# Reading an antibody interface with an excisionase-family protein

The target is an excisionase-family DNA binding domain protein from Actinomycetes.

Target sequence (residues named without a prefix): MTIAHPNTAQRPGDPRAAAPRQAERLMTPGQVAALFNVNPKTVTRWAGAGLLGSVRTPGGHRRFRASEVFALLNQNTTQ

Starting antibody Fv (H: for heavy, L: for light, each numbered sequentially): VH: QVQLVQSGAEVKKPGSSVKVSCKASGGTFSRSFFNWVRQAPGQGLEWMGGIYPLTGGKNYAQKFQGRVTITADKSTSTAYMELSSLRSEDTAVYYCARGLDEDYVLFFTMDVWGQGTTVTVSS VL: QSVLTQPPSASGTPGQRVTISCSGSSSNIGELSVNWYQQLPGTAPKLLIYDNNERPSGVPDRFSGSKSGTSASLAISGLQSEDEADYYCAAEDDDIDGWVFGGGIKLTVL

The predicted pose of the binder on its target:
């Protein structure tokens, strides 16, 4: 198992270690943008280009899975 | 144990600036999201903005856009909030608060709070 | 005016169950998680409930959260005198790209 895979060092019984079965923690474009230090429109372009998976709410807003966001963030930041 | 210790109380004149510090210990500073929240006397809580020190990425509440600057110094594990062009209505207790870097659900929350910094703006 | 609406006060007697309400919109409570904060007099706020209904370690199970539509509730069963505090609901908001709070509710234990 590689240590480069983020958040795989999970403790047994930690309710925060994996996405819940009902709904994974979802982030807004603004939250993702703050983490990457980019404009929210850049995050939307990433989603449109398939660089970051997204879903839409009934209201039409994009949401991003926290696990994918942090995985991408950790790949793009120096350890 | 994670602790946030803020700088001491300040008395300021209208038109000046204040810079409040928030020193973190007992945790991972750069990979935690830090929020700033204020509370005017007898009033409720008001979110001002936040920062992710690892990337320097930040967001600000619209009300404070142009007057607030939130920064972080990874070498000292200290977050800062600077508010400029102070007015009497900026009199408040200013809190820093952080989430947990190991918890996707608690990451953006305000789980650990500083003790607060009282800023009084009077002429 | 706060973005989330809470009644200004509530009261109860020891042992009673009280419910504290919070009303928002589709840009916050309707599609994003709700947190609750307890603020004892003269202290910093404390996270009481996160992700609508989860309790941090150390928070008794007599505190419970729920939401329905664009409204959220905090229930306190077995009310105790030390529960006398201000309670704030909070949520992330799509339009603001940050946190919004209710105006707070002062709970008095008689």
């Amino acid at each position: 198992m590689t240590i480069a895979h983020p958040n795989t060092a999970q403790r047994p019984g930690d309710p925060r270690a994996a996405a819940p079965r009902q709904a994974e923690r979802l982030m807004t474009p603004g939250q993702v943008a703050a983490l990457f230090n980019v404009n929210p429109k850049t995050v939307t372009r990433w989603a449109g280009a398939g660089l970051l998976g997204s879903v839409r709410t009934p209201g039409g807003h994009r949401r991003f899975r926290a696990s994918e966001v942090f995985a991408l963030l950790n790949q793009n930041t120096t350890q | 144990q994670v602790q946030l210790v803020q700088s001491g109380a300040e008395v300021k004149k209208p038109g000046s600036s204040v810079k409040v510090s928030c020193k973190a210990s007992g945790g991972t500073f750069s990979r935690s999201f830090f929020n700033w929240v204020r509370q005017a006397p007898g009033q409720g809580l008001e979110w001002m903005g936040g920062i992710y020190p690892l990337t320097g990425g930040k967001n600000y509440a619209q009300k404070f856009q142009g007057r607030v600057t939130i920064t972080a110094d990874k070498s000292t594990s200290t977050a800062y909030m600077e508010l400029s062009s102070l007015r009497s209505e900026d009199t408040a207790v200013y809190y820093c608060a952080r989430g947990l870097d190991e918890d996707y659900v608690l990451f953006f929350t305000m789980d650990v709070w500083g003790q607060g910094t009282t800023v009084t703006v009077s002429s | 005016q706060s973005v989330l609406t809470q009644p200004p006060s509530a009261s109860g007697t020891p042992g009673q169950r009280v419910t504290i309400s919070c009303s928002g919109s589709s840009s916050n409570i309707g599609e994003l998680s709700v947190n609750w904060y307890q603020q004892l007099p003269g202290t910093a706020p404390k996270l009481l409930i996160y992700d609508n209904n989860e309790r941090p370690s150390g928070v008794p199970d007599r505190f419970s959260g729920s939401k329905s539509g664009t409204s959220a509730s905090l229930a306190i069963s077995g009310l105790q005198s030390e529960d006398e505090a201000d309670y704030y609901c909070a949520a992330e908001d799509d339009d603001i790209d940050g946190w919004v709070f209710g105006g707070g509710i002062k709970l008095t234990v008689l």

However plausible they look, the structures and binding effects described here are computed predictions, not measurements.

## Around CDR-H2

Q: Is H:Y52Q predicted to make this antibody a weaker binder?

A: Yes, far weaker. In the starting design, the H:Y52 ring rests against the target's L35 and L73. With glutamine, the antibody cannot be placed reliably on the target. A flexible, polar amide is probably a poor partner for two leucines. The starting design remains the current lead.

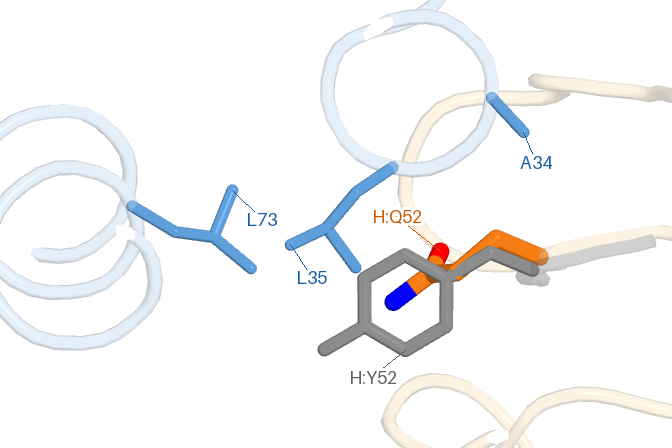
H:Y52Q beside target A34, L35 and L73, with the old side chain gray, the new one orange and target residues blue. Throughout, dashed lines are the polar contacts of just the one model drawn; the text counts only contacts that most of the models share.

Q: Should the H:G57S variant be considered a downgrade from the current lead?

A: Yes, a large predicted downgrade. H:G57 only grazes A34 and N37, yet serine leaves no trustworthy model of the complex. Glycine fits tight spaces and allows unusual backbone angles, and either property could matter here. It stays.

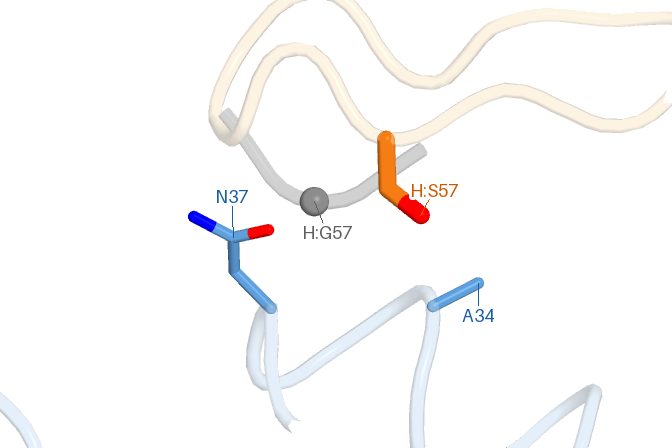
H:G57S with target A34 and N37.

Q: Is predicted binding preserved, improved or reduced following H:Y52F?

A: Improved. Phenylalanine lies against L35 and L73 just as tyrosine does, but lacks the hydroxyl. A wholly nonpolar ring may suit these leucines because it brings no polar group that needs water or a hydrogen-bond partner. This variant becomes the current lead.

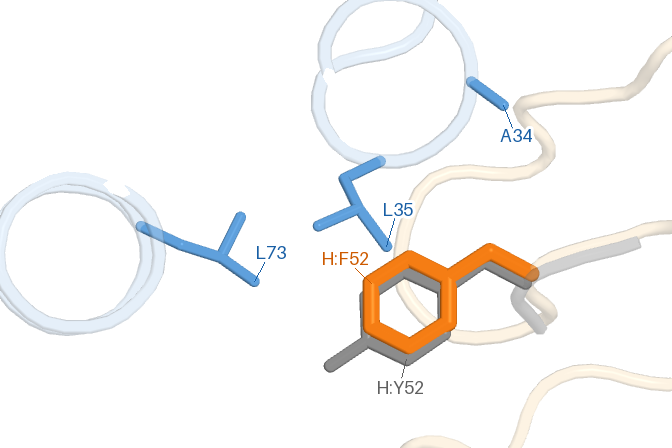
H:Y52F with target A34, L35 and L73.

Q: What is the verdict on H:F52Y together with L:Y50F?

A: Strongly detrimental in the prediction. Either ring at H:52 meets L35 and L73, while framework position L:50 makes no lasting target contact before or after. Restoring the hydroxyl at H:52 presumably gives back the previous gain, but the contacts do not explain why the loss is so large. Neither replacement is kept.

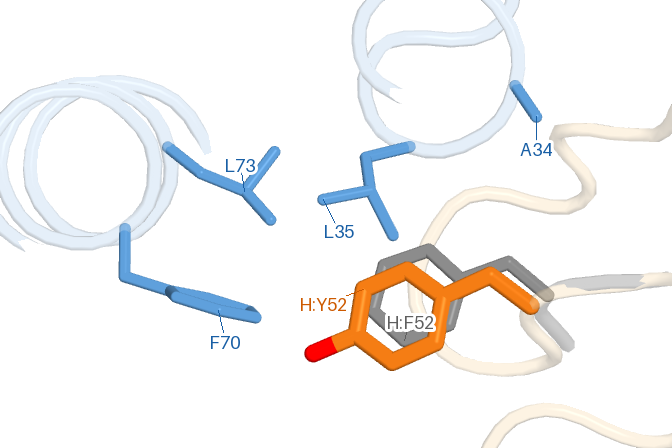
H:F52Y with target A34, L35, F70 and L73.

Q: How does H:L54S affect binding strength?

A: Predicted strength decreases. H:L54 leans on T77, whereas serine finds no regular partner, and neighbouring H:T55 also loses its packing against L35. The larger, nonpolar side chain seems both to reach the target and to steady this part of CDR-H2, so leucine stays.

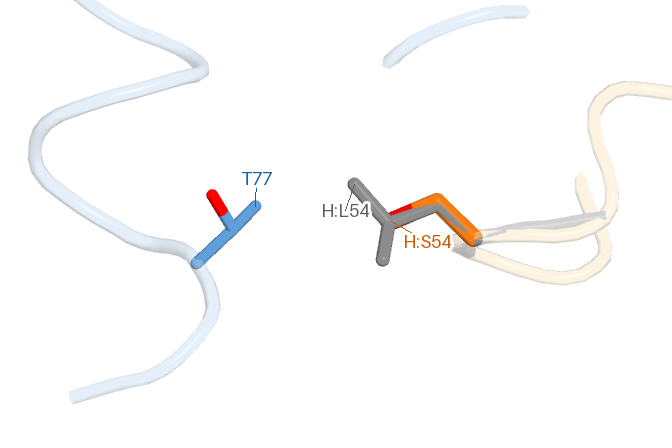
H:L54S with target T77, the old binder overlaid on the new pose.

## CDR-L3 and the surrounding loops

Q: Would you expect L:E92W to make the antibody a weaker binder?

A: It is predicted to be stronger, in fact. In CDR-L3, glutamate forms a salt bridge with R25 and a hydrogen bond to Q31. Tryptophan instead hydrogen-bonds to T28 and lies against Q31. Elsewhere, H:F33 gains contact with A34 and L:D94 with T28, while L:D97 loses its packing against G30. A broad ring that can also donate a hydrogen bond appears to be worth more here than the charge pair. L:E92W joins H:Y52F in the current lead.

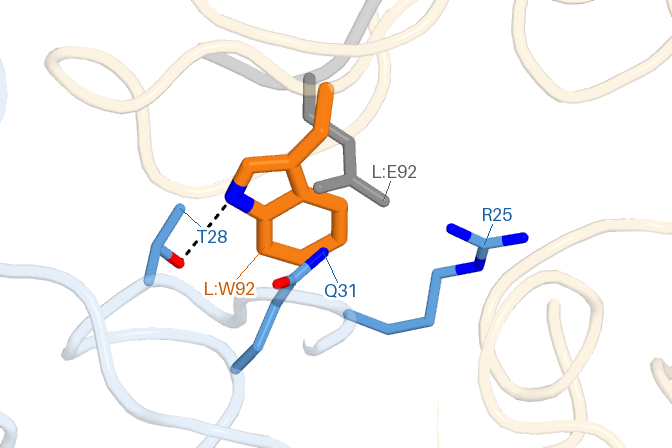
L:E92W with target R25, T28 and Q31.

Q: Is the variant combining H:F108P and L:D94N a downgrade from the current lead?

A: Yes, a severe one by prediction. In the lead, H:F108 nestles among M27, Q31 and L35, while L:D94 touches T28 and forms a salt bridge with R63. The variant has no dependable binding arrangement. Proline removes the aromatic ring and asparagine removes the charge, so either or both could be responsible. Both are dropped.

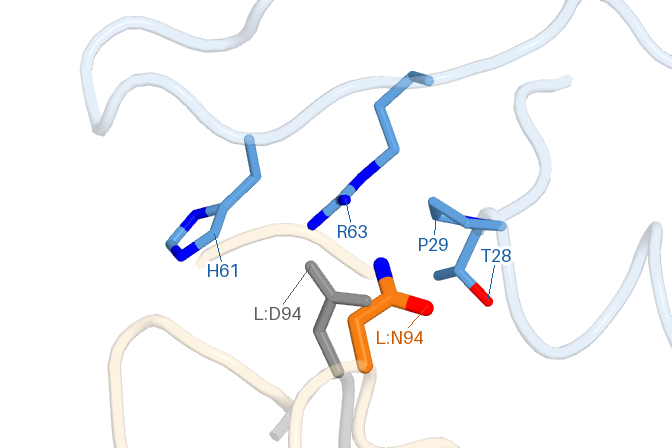
L:D94N with target T28, P29, H61 and R63, the variant overlaid on the earlier design's pose.

Q: Following H:F52Q and H:G56T, is binding preserved, improved or reduced?

A: Greatly reduced, in the prediction. The lead's H:F52 covers L35 and L73, and H:G56 brushes N37, but the variant's placement is uncertain. Glutamine at H:52 already fares badly alone, making it a likely contributor. The effect of threonine cannot be separated out, and the lead is unchanged.

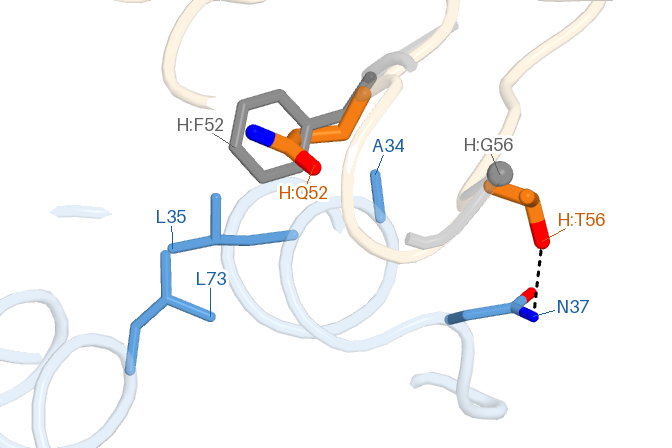
H:F52Q and H:G56T with target A34, L35, N37 and L73.

Q: What impact does H:L106P have on binding strength?

A: Predicted strength is essentially unaffected. Neither the lead's leucine nor proline holds a consistent target contact at this CDR-H3 position. The antibody repositions, gaining a salt bridge from L:E54 to R21 while losing the contacts of H:F33 with A34 and of H:Y104 with A66 and S67. These changes may offset each other. The lead keeps leucine.

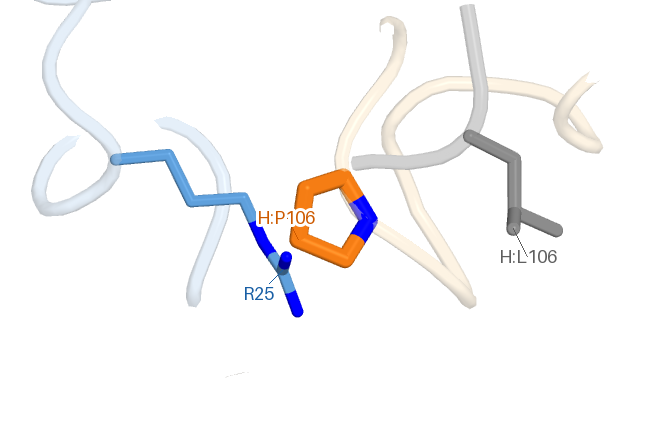
H:L106P with target R25.

Q: Does L:D51T make this a weaker binder of the target?

A: No, it is predicted to be about equivalent. The salt bridge from this CDR-L2 aspartate to R25 disappears, and threonine puts no stable contact in its place. The antibody also settles differently, with H:F33 leaving A34. A salt bridge can add little when its partners would otherwise be well hydrated, which may apply here. The replacement is not carried forward.

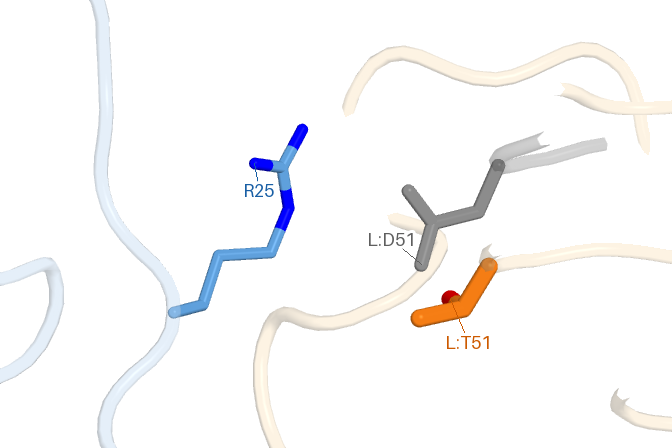
L:D51T with target R25.

## CDR-H1, CDR-L1 and their neighbours

Q: Should H:R31Y with H:F52L count as a downgrade from the current lead?

A: Yes, a steep predicted downgrade. In the lead, H:R31 hydrogen-bonds to N74 and H:F52 sits against L35 and L73. No convincing complex emerges for the variant. Tyrosine may fail to reproduce arginine's bond, and leucine, though nonpolar, may fill the space less well than a ring. The two effects cannot be untangled, and neither replacement is kept.

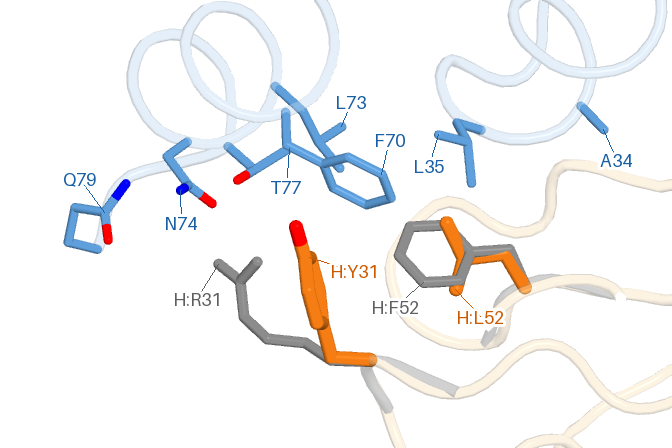
H:R31Y and H:F52L with target A34, L35, F70, L73, N74, T77 and Q79, the variant overlaid on the earlier design's pose.

Q: Is binding preserved, improved or reduced after L:E31D and L:D97V?

A: Predicted binding is sharply reduced. L:E31 hydrogen-bonds to T57, H61 and the backbone of G59, and forms a salt bridge with R63. Aspartate, one carbon shorter, engages only R63 as the antibody moves. Valine at L:97 presses against G30, where aspartate only skims G30 and P40. Lost reach at L:31 is a plausible cause, although valine may share the blame. The lead stands.

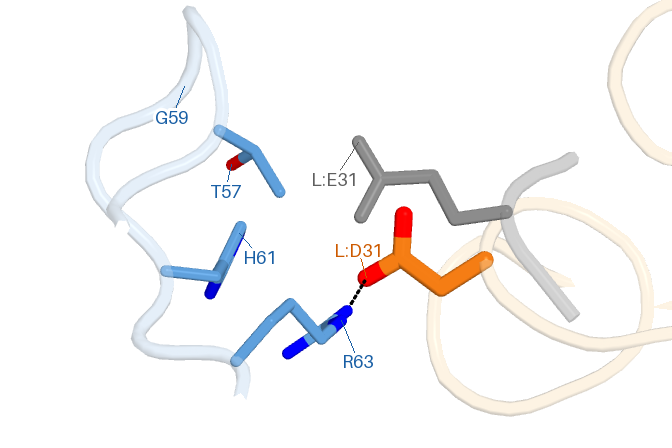
L:E31D with target T57, G59, H61 and R63.

## Along CDR-H3 and across to CDR-L3

Q: What is the verdict on H:F107I combined with H:D111I?

A: Beneficial, by prediction. H:F107 touches L35 and F70, while isoleucine keeps only F70. H:D111 has no persistent target partner, and its replacement lightly brushes I3. As the antibody resettles, H:T55 gains a hydrogen bond to the A34 backbone, H:F108 meets A34 and L:L32 meets R63, although L:D94 leaves T28. The gain may come from this wider fit, and neither replacement can take sole credit. Both enter the current lead.

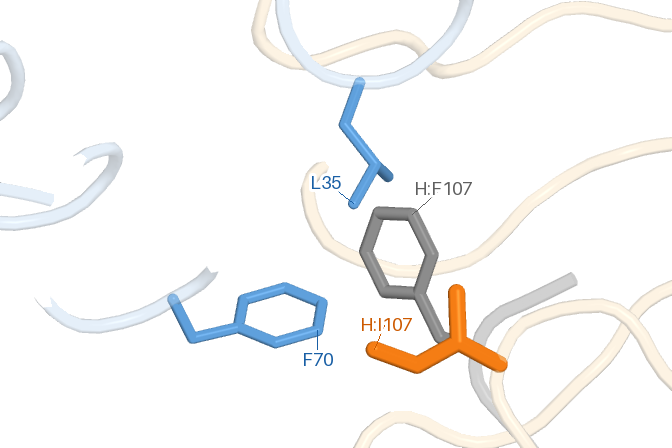
H:F107I with target L35 and F70.

Q: What does H:Y104T do to binding strength?

A: Computed strength stays about the same. Tyrosine spans A66, S67 and F70 on a target helix, and the much smaller threonine still reaches A66 and F70. Those shared contacts may be all this position needs to supply. The lead retains tyrosine.

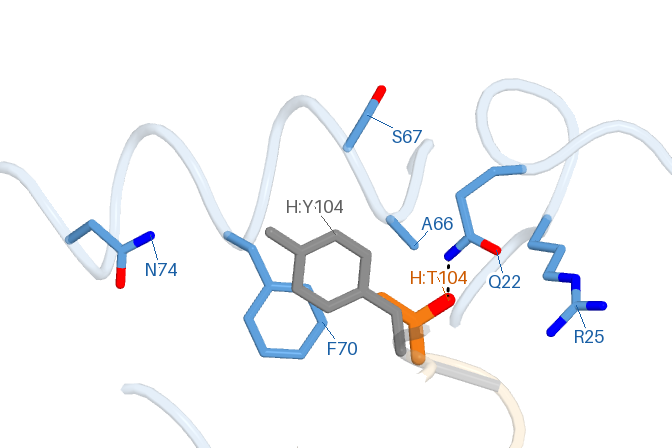
H:Y104T with target Q22, R25, A66, S67, F70 and N74.

Q: Might H:V105Y make the antibody a weaker binder?

A: No, just an equivalent one in the prediction. Valine rests against R25, and tyrosine keeps that contact while extending to Q22. Touching more of the target does not automatically help, perhaps because holding a larger side chain in place has its own cost. Valine stays.

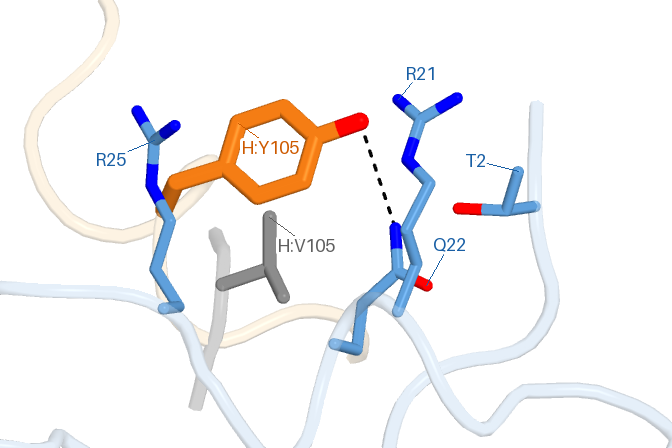
H:V105Y with target T2, R21, Q22 and R25.

Q: Is the variant with H:I111D and L:W92D a downgrade from the current lead?

A: Yes, a major predicted downgrade. L:W92 covers T28 and Q31 and hydrogen-bonds to T28, whereas aspartate offers only a hydrogen bond to Q31. Position H:111 loses its faint touch on I3. The antibody moves, bringing L:D51 against R25 but separating H:T55 and H:F108 from A34, and L:D97 from G30. This fits the earlier preference for tryptophan over an acid at L:92, though H:I111D may also contribute. Neither is kept.

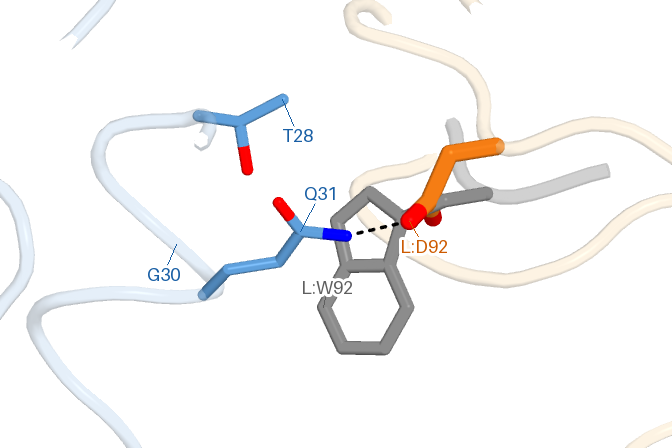
L:W92D with target T28, G30 and Q31.

## The interface as a whole

The best design overall carries H:Y52F, H:F107I, H:D111I and L:E92W. It is predicted to bind far better than the start, and its interface is modelled with confidence.

Its sequence: VH: QVQLVQSGAEVKKPGSSVKVSCKASGGTFSRSFFNWVRQAPGQGLEWMGGIFPLTGGKNYAQKFQGRVTITADKSTSTAYMELSSLRSEDTAVYYCARGLDEDYVLIFTMIVWGQGTTVTVSS VL: QSVLTQPPSASGTPGQRVTISCSGSSSNIGELSVNWYQQLPGTAPKLLIYDNNERPSGVPDRFSGSKSGTSASLAISGLQSEDEADYYCAAWDDDIDGWVFGGGIKLTVL

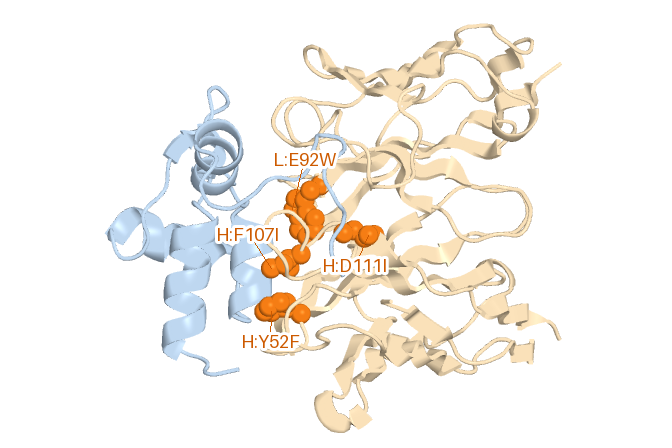
The whole final complex, with the target pale blue, the binder pale orange and side chains that differ from the start as orange spheres.

The predictions favor a binder that covers the target's nonpolar surface around L35, F70 and L73. That means phenylalanine at H:52 for L35 and L73, with leucine at H:54 reaching T77 nearby. H:F108 covers M27, Q31, A34 and L35, although it is never tested alone, and the isoleucines at H:107 and H:111 are supported as a pair. At L:92, they favor tryptophan against T28 and Q31.

Around these contacts, the favored design keeps polar side chains that reach their partners: H:R31 for N74, H:T55 for the backbone of A34 and L35, L:E31 for T57, G59 and H61, and L:D94 for R63. The evidence here comes from modelled contacts and paired replacements, so it is less direct. Positions H:104, H:105, H:106 and L:51 each tolerate the one alternative tried.

The predictions argue against glutamine or tyrosine at H:52, and against serine in place of H:L54 or H:G57. With less certainty about individual causes, they also discourage proline at H:108, aspartate at L:92, shortening L:E31 and removing the charge of L:D94.